Interviewer: The target is a stress-response A/B barrel domain-containing protein from Pseudonocardia.

Target sequence: MLSHTVLFRLRRPFDDEQRAEFVAALRTFAAEAPLTAGPMTVTVNLGVRDPANARFADAALSATFTDAETFTSYLKHPRHQVLATEVLEPACASWLSLQAEVS

Starting minibinder: SREEKLKKILEVLKENAKELIKKYKKSEKAKEKLKEYYELLEEILKSKAYPKFSFPYLNALSVFVEKIEELSDEEAEKKIKELKEEYEKYKKR

Predicted structure:
């Protein structure tokens, strides 16, 4: 099993409406996420620590895939490409992605 | 560019629909709805209306071709009708 986590940092400045639109788009995508081995989870930074600090992400996606080949297909999938083009690229200053083995 | 990326995505969806039509065995009614989806994508590409599309609409377009095999004929008919109606709204803008 492959665990995928990606942390997003939005472009500054942003207001509450822009954040809400971004999160809503992530949730729309996650509800129909392709090729996952279970649900895709959307999480949002609580703001416990100063969110202006570049060390903290604003939101995240997490999911499990059967293997690396399936994850590669997910990245190329038209639904993922729509998310990247219409949501991630316009809204995000950066992101960090991790793929880990889950025994 | 964004417009070029969207065009390529829509072309992939159209090719996926075309390939699925060739092998579709479950229902002639569902196959007809898949052909309607293919024709809708052709019109979208020709009209070049897609730069105006919202993310929810683009996402819904991208889901249909993969999920149609899981839908009843009635569900498929409802979904394609919704996709067409939303497109008509963009044509009027």
């Amino acid at each position: 099993m492959l665990s995928h986590t990606v942390l997003f940092r939005l472009r500054r400045p942003f207001d509450d409406e822009q954040r809400a639109e971004f999160v809503a788009a992530l949730r729309t995508f996650a509800a129909e996420a392709p090729l996952t081995a279970g649900p895709m989870t959307v999480t949002v930074n609580l703001g416990v620590r100063d969110p202006a600090n570049a060390r903290f992400a604003d939101a995240a996606l997490s999911a499990t895939f059967t293997d690396a080949e399936t994850f590669t297909s997910y990245l190329k999938h038209p639904r993922h490409q729509v998310l990247a083009t219409e949501v991630l690229e316009p809204a995000c200053a950066s992101w960090l992605s991790l793929q880990a083995e889950v025994s | 560019s964004r417009e070029e990326k969207l065009k390529k995505i829509l072309e992939v969806l159209k090719e996926n629909a075309k390939e699925l039509i060739k092998k579709y065995k479950k229902s002639e009614k569902a196959k007809e709805k898949l052909k309607e989806y293919y024709e809708l994508l052709e019109e979208i590409l020709k009209s070049k209306a897609y730069p105006k599309f919202s993310f929810p609409y683009l996402n819904a377009l991208s889901v249909f071709v993969e999920k149609i095999e899981e839908l009843s004929d009635e569900e498929a008919e409802k979904k394609i009708k919704e996709l067409k109606e939303e497109y008509e709204k963009y044509k009027k803008r």

Designer: Every structure and binding outcome here is a prediction from modeled complexes, not a measurement.

Interviewer: Does mutating the binder's leucine 58 to tyrosine and serine 62 to aspartate weaken or strengthen its grip?

Designer: It greatly strengthens the predicted grip. Both positions lie in helix 4. Leu58 rests against the target's Glu86, whereas Tyr58 meets its hydrophobic Val82. Asp62 keeps serine's contact with the target's Arg79 and adds a salt bridge. Either mutation could explain the gain. This variant becomes the template, the best design so far, on which further mutations are made.

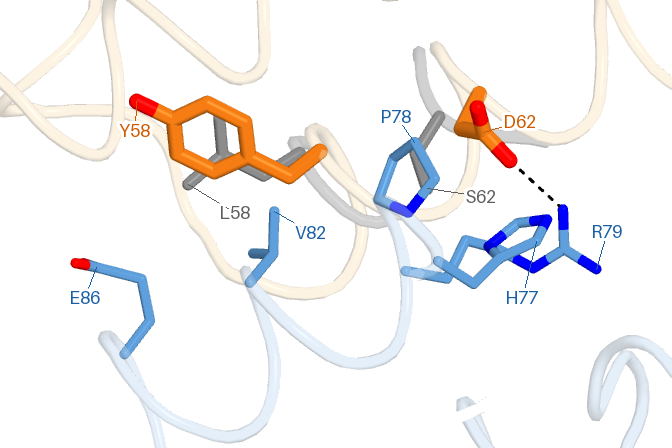
Leucine 58 to tyrosine and serine 62 to aspartate, with old side chains gray, new ones orange, and target residues, including Arg79, Val82 and Glu86, blue. These views use one predicted model apiece and draw its polar contacts as dashes; only those that persist from model to model count as bonds in the text.

Interviewer: Do arginine 2 to threonine and aspartate 62 to glutamate make a better or a worse binder?

Designer: A far worse one, in the prediction, with no reliable placement on the target. Threonine cannot reproduce the salt bridge from Arg2, in helix 1, to the target's Glu86. Glutamate keeps Asp62's charge but is longer. I cannot separate their effects, and the template stays.

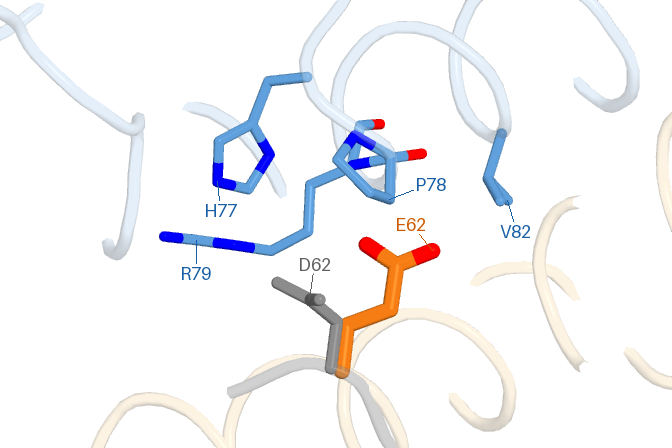
Aspartate 62 to glutamate, with the target's His77, Pro78, Arg79 and Val82.

Interviewer: Would arginine 2 to isoleucine with lysine 5 to valine compromise the hold?

Designer: Yes, severely, by the prediction, and the bound arrangement becomes uncertain. In the template, these helix 1 residues pair with the target's Glu86 and Glu89, respectively. Hydrophobic replacements offer those acids no countercharge, which probably explains the loss.

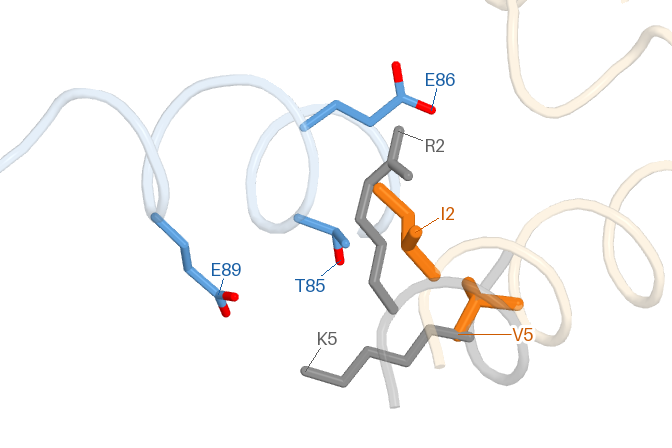
Arginine 2 to isoleucine and lysine 5 to valine, with the target's Thr85, Glu86 and Glu89.

Interviewer: Is aspartate 62 to alanine with valine 63 to threonine neutral for binding?

Designer: No, it is predicted to be very detrimental. Ala62 still touches the target's Arg79 but cannot form a salt bridge. Val63 sits against the target's Glu32 and Arg79, which the more polar threonine only grazes. The binder's Lys67 also loses its bridge to that Glu32, so helix 4 gives up both charge pairing and packing.

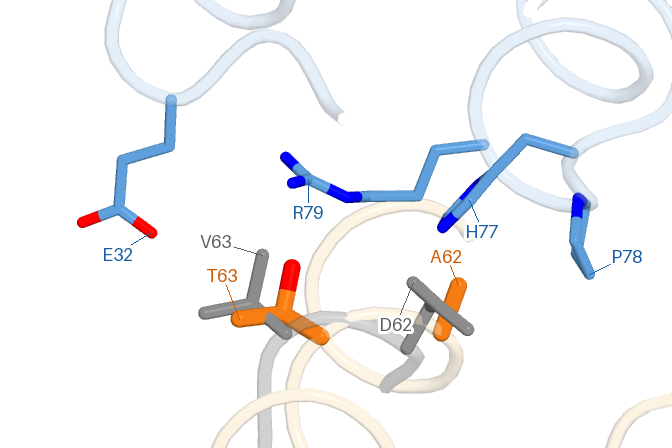
Aspartate 62 to alanine and valine 63 to threonine, with the target's Glu32 and Arg79.

Interviewer: Is the variant with aspartate 62 to threonine and glutamate 66 to serine predicted to be the better binder?

Designer: No, much worse. Asp62 and Glu66, a helical turn apart, both form salt bridges with the target's Arg79, and Glu66 also hydrogen-bonds to its His77. Thr62 contacts the target's Pro78 and Arg79, while Ser66 hardly reaches that arginine. Neutral side chains seem poor substitutes for the two acids.

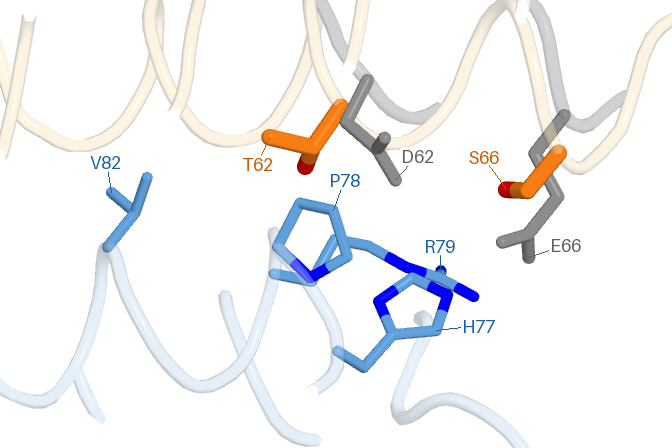
Aspartate 62 to threonine and glutamate 66 to serine, with the target's His77, Pro78 and Arg79.

Interviewer: Do proline 56 to aspartate and glutamate 66 to lysine weaken or strengthen the grip?

Designer: They sharply weaken the predicted grip, leaving no trustworthy model of the complex. Pro56, in helix 4, only brushes the target's Thr28, but replacing it could alter the backbone. Lysine turns the acidic partner of the target's Arg79 into a like charge. Either could be responsible.

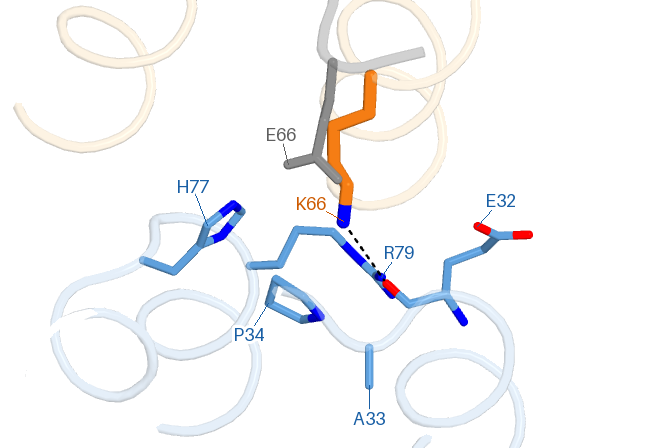
Glutamate 66 to lysine, with the target's Glu32, His77 and Arg79.

Interviewer: Is the binder better or worse with arginine 2 to valine and aspartate 62 to leucine?

Designer: It is predicted to be far worse. Val2 touches the target's Thr85, and Leu62 its Pro78 and Arg79, but both original salt bridges vanish. The binder's Asn59 gains a hydrogen bond to that arginine, while its Leu13 leaves the proline. The new contacts apparently cannot replace the charge pairs.

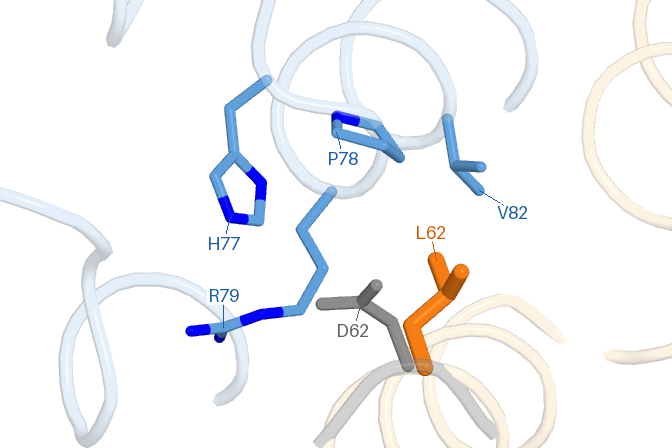
Aspartate 62 to leucine, with the target's Pro78 and Arg79.

Interviewer: Would proline 51 to leucine with asparagine 59 to leucine compromise the hold?

Designer: Unlikely; the predicted hold tightens. Position 51, in helix 3, has no lasting target contact either way. In helix 4, Leu59 keeps asparagine's contact with the target's Thr28 and also reaches its Arg79. Added packing might help, as might removing a proline from a helix, but neither is isolated. Both mutations enter the template.

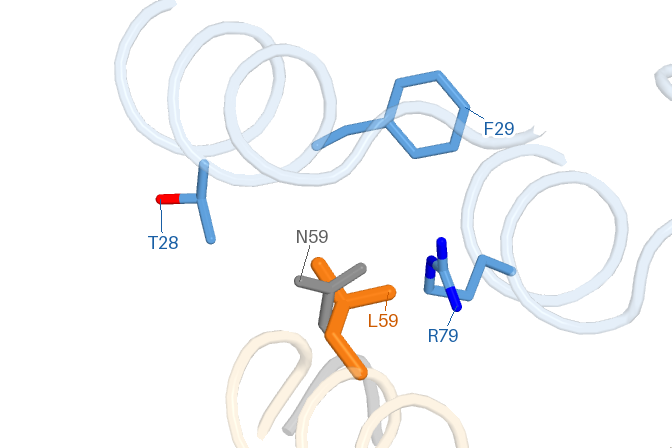
Asparagine 59 to leucine, with the target's Thr28, Phe29 and Arg79.

Interviewer: Is leucine 6 to methionine a neutral change?

Designer: No, it is detrimental to predicted binding. Leu6, in helix 1, lies against the target's Thr85 and Glu86. Methionine keeps both contacts and adds the target's Val82, so the contacts don't explain the decline. Perhaps the more flexible side chain costs more to hold in place. Leucine stays.

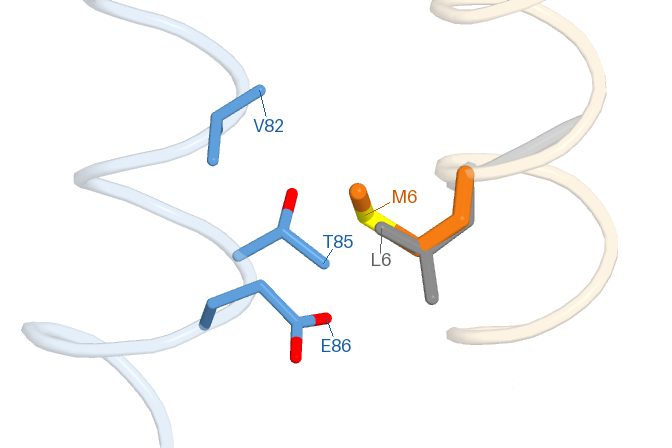
Leucine 6 to methionine, with the target's Val82, Thr85 and Glu86.

Interviewer: Is the leucine 6 to tyrosine variant predicted to bind better?

Designer: No, far worse, and it has no dependable bound position. An aromatic ring may be too bulky for the space leucine fills beside the target's Thr85 and Glu86, though without a reliable structure that remains an inference.

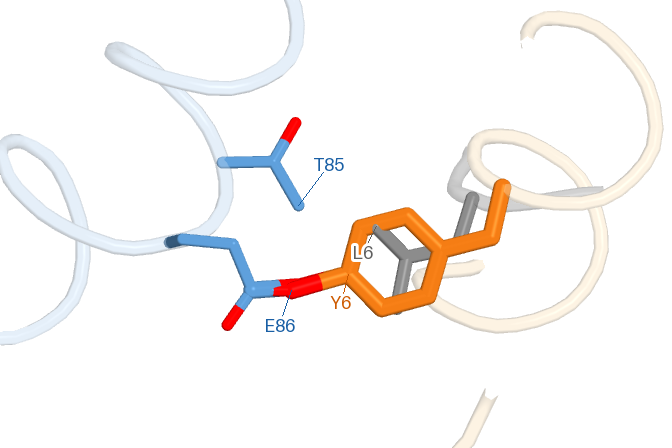
Leucine 6 to tyrosine, with the target's Thr85 and Glu86.

Interviewer: Does leucine 6 to asparagine weaken or strengthen the grip?

Designer: It greatly weakens the predicted grip. Asparagine is close to leucine in size and hydrogen-bonds to the same target residues, Thr85 and Glu86. But polar groups must shed water to make such bonds. I infer that this position needs both leucine's shape and its nonpolar surface.

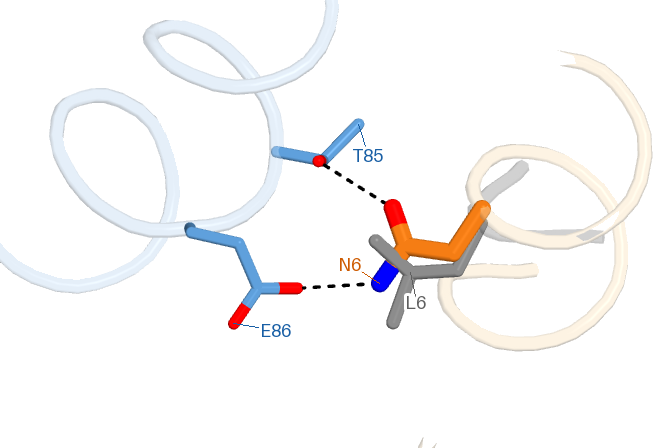
Leucine 6 to asparagine, with the target's Thr85 and Glu86.

Interviewer: Do alanine 49 to valine and glutamate 70 to lysine make a better or a worse binder?

Designer: Neither; the prediction stays comparable. Position 49, in helix 3, and position 70, in helix 4, make no persistent target contact before or after, which may be why added bulk and a reversed charge are tolerated. The binder's Glu66 loses its hydrogen bond to the target's His77 without evident cost. Neither mutation is kept.

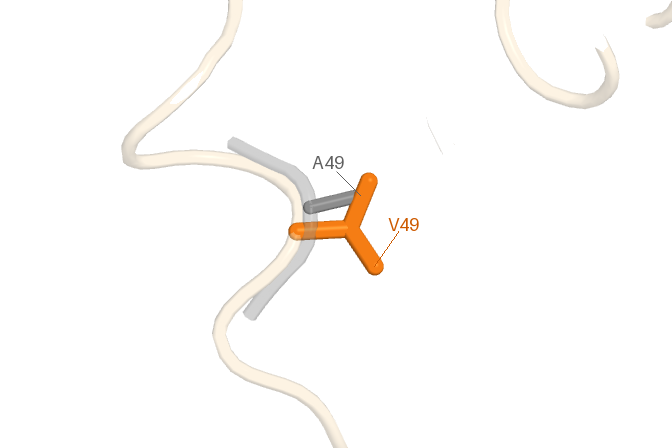
Alanine 49 to valine, with no target residue close enough to be drawn.

Interviewer: Would arginine 2 to aspartate compromise the hold?

Designer: Yes, it is expected to compromise it badly. The salt bridge to the target's Glu86 disappears, and Asp2 puts a negative charge near its Glu89. This mutation comes alone, so position 2 matters in its own right, probably through lost attraction and added repulsion.

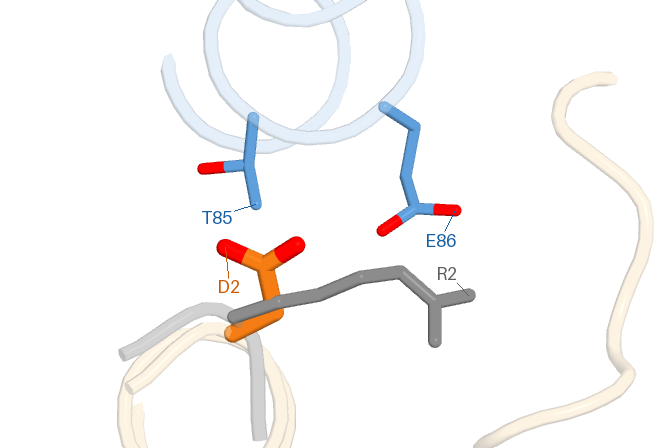
Arginine 2 to aspartate, with the target's Thr85 and Glu86.

Interviewer: Is leucine 59 to threonine neutral for binding?

Designer: Yes, about neutral in the prediction. Threonine keeps the contact with the target's Thr28 and trades its Arg79 for its Glu32. Since a smaller, polar residue does as well, leucine's particular packing seems unnecessary, although the template retains it.

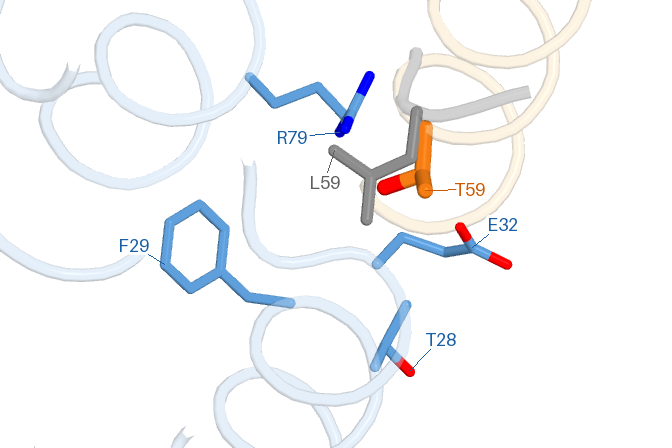
Leucine 59 to threonine, with the target's Thr28, Glu32 and Arg79.

Interviewer: Is the variant with arginine 2 to lysine and leucine 6 to alanine predicted to be better?

Designer: No, much worse, with no convincing docked arrangement. Lysine preserves the charge that pairs with the target's Glu86, but with different reach and geometry. Alanine removes most of the side chain lying against the target's Thr85 and Glu86. Given the sensitivity of position 6, I cannot tell whether lysine alone would serve.

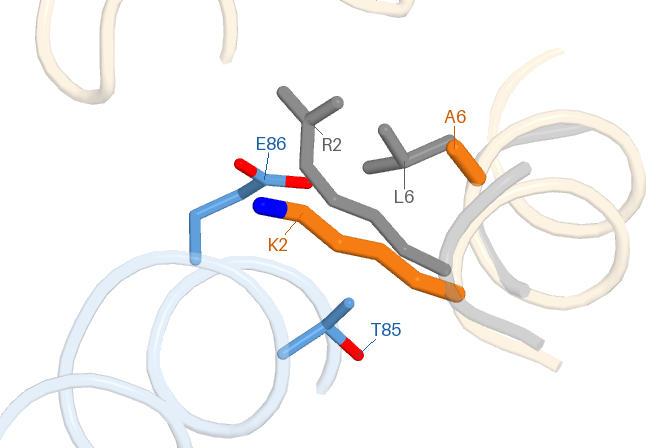
Arginine 2 to lysine and leucine 6 to alanine, with the target's Thr85 and Glu86.

Interviewer: Does valine 12 to threonine weaken or strengthen the grip?

Designer: It strengthens the predicted grip. Position 12, in helix 1, just skims the target's Pro78 with either residue, so the contacts don't account for the gain. Threonine has a similar shape, with a hydroxyl replacing a methyl, which might suit the edge of an interface. The mutation joins the template.

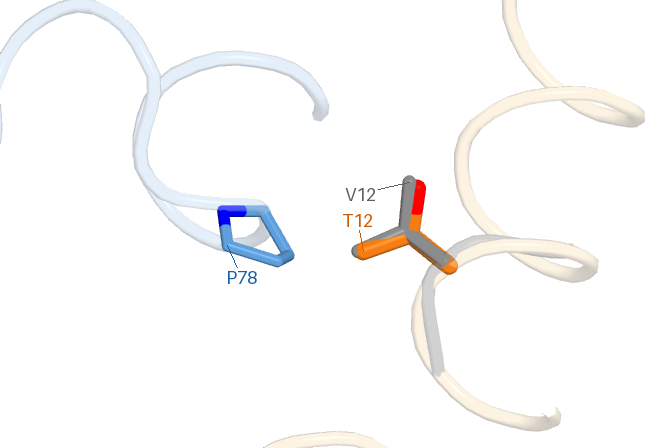
Valine 12 to threonine, with the target's Pro78.

Interviewer: Do leucine 13 to tyrosine and glutamate 66 to arginine make a better or a worse binder?

Designer: A worse one, as modeled. Tyr13, in helix 1, meets the target's Pro78 as leucine does. Arg66 rests on the target's His77, but the hydrogen bond is gone, and it presents a like charge to the target's Arg79 in place of a salt bridge. Repulsion is a plausible cause, though tyrosine may contribute. The template stays.

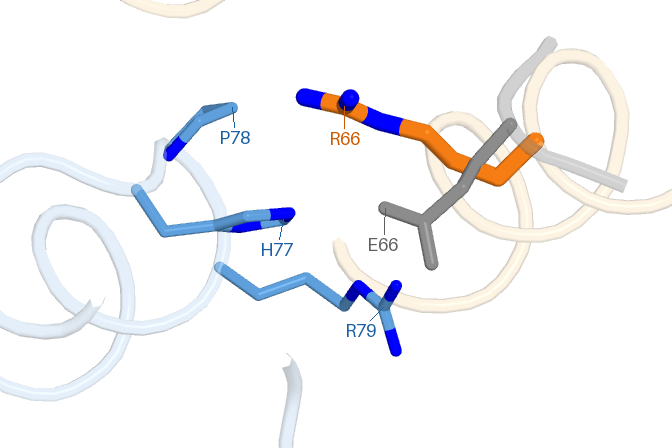
Glutamate 66 to arginine, with the target's His77, Pro78 and Arg79.

Interviewer: Which design is best overall?

Designer: The template carrying valine 12 to threonine, proline 51 to leucine, leucine 58 to tyrosine, asparagine 59 to leucine and serine 62 to aspartate. It is predicted to bind far better than the starting design, with a confidently modeled interface.

Final sequence: SREEKLKKILETLKENAKELIKKYKKSEKAKEKLKEYYELLEEILKSKAYLKFSFPYYLALDVFVEKIEELSDEEAEKKIKELKEEYEKYKKR

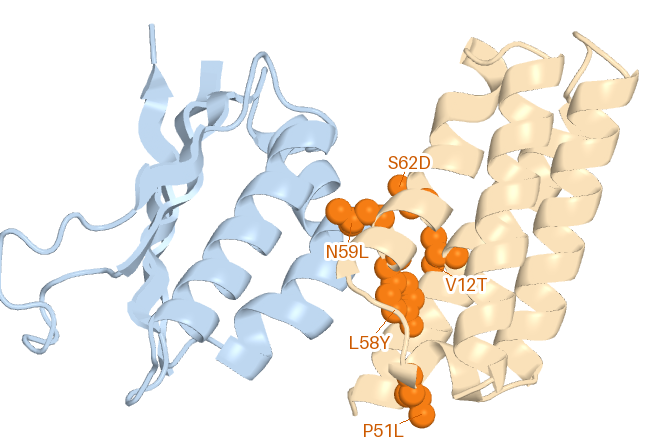
The whole final complex, target pale blue and binder pale orange, with side chains that differ from the start as orange spheres.

Interviewer: What does this target want from a binder?

Designer: The predictions favor matched charges around a hydrophobic center. On helix 1, Arg2 and Lys5 supply positive partners for the target's Glu86 and Glu89. On helix 4, the acids Asp62 and Glu66 engage the target's Arg79, and Lys67 pairs with its Glu32. Among these binder positions, only 2 is changed alone, so the evidence for the others is less direct.

For packing, the models favor leucine at binder position 6 over methionine, tyrosine or asparagine. The binder's Phe55, never mutated, lies against the target's Ala25, Phe29, Val82, Leu83 and Val87. The binder's Ile9 and Tyr58 also cover that Val82, while Leu13 meets the target's Pro78 and Val63 its Glu32 and Arg79. Binder position 59 accepts leucine or threonine, and position 12 prefers threonine to valine.

The predictions argue against acids near the target's Glu86 and Glu89, positive charges beside its Arg79, and trading salt bridges for neutral contacts.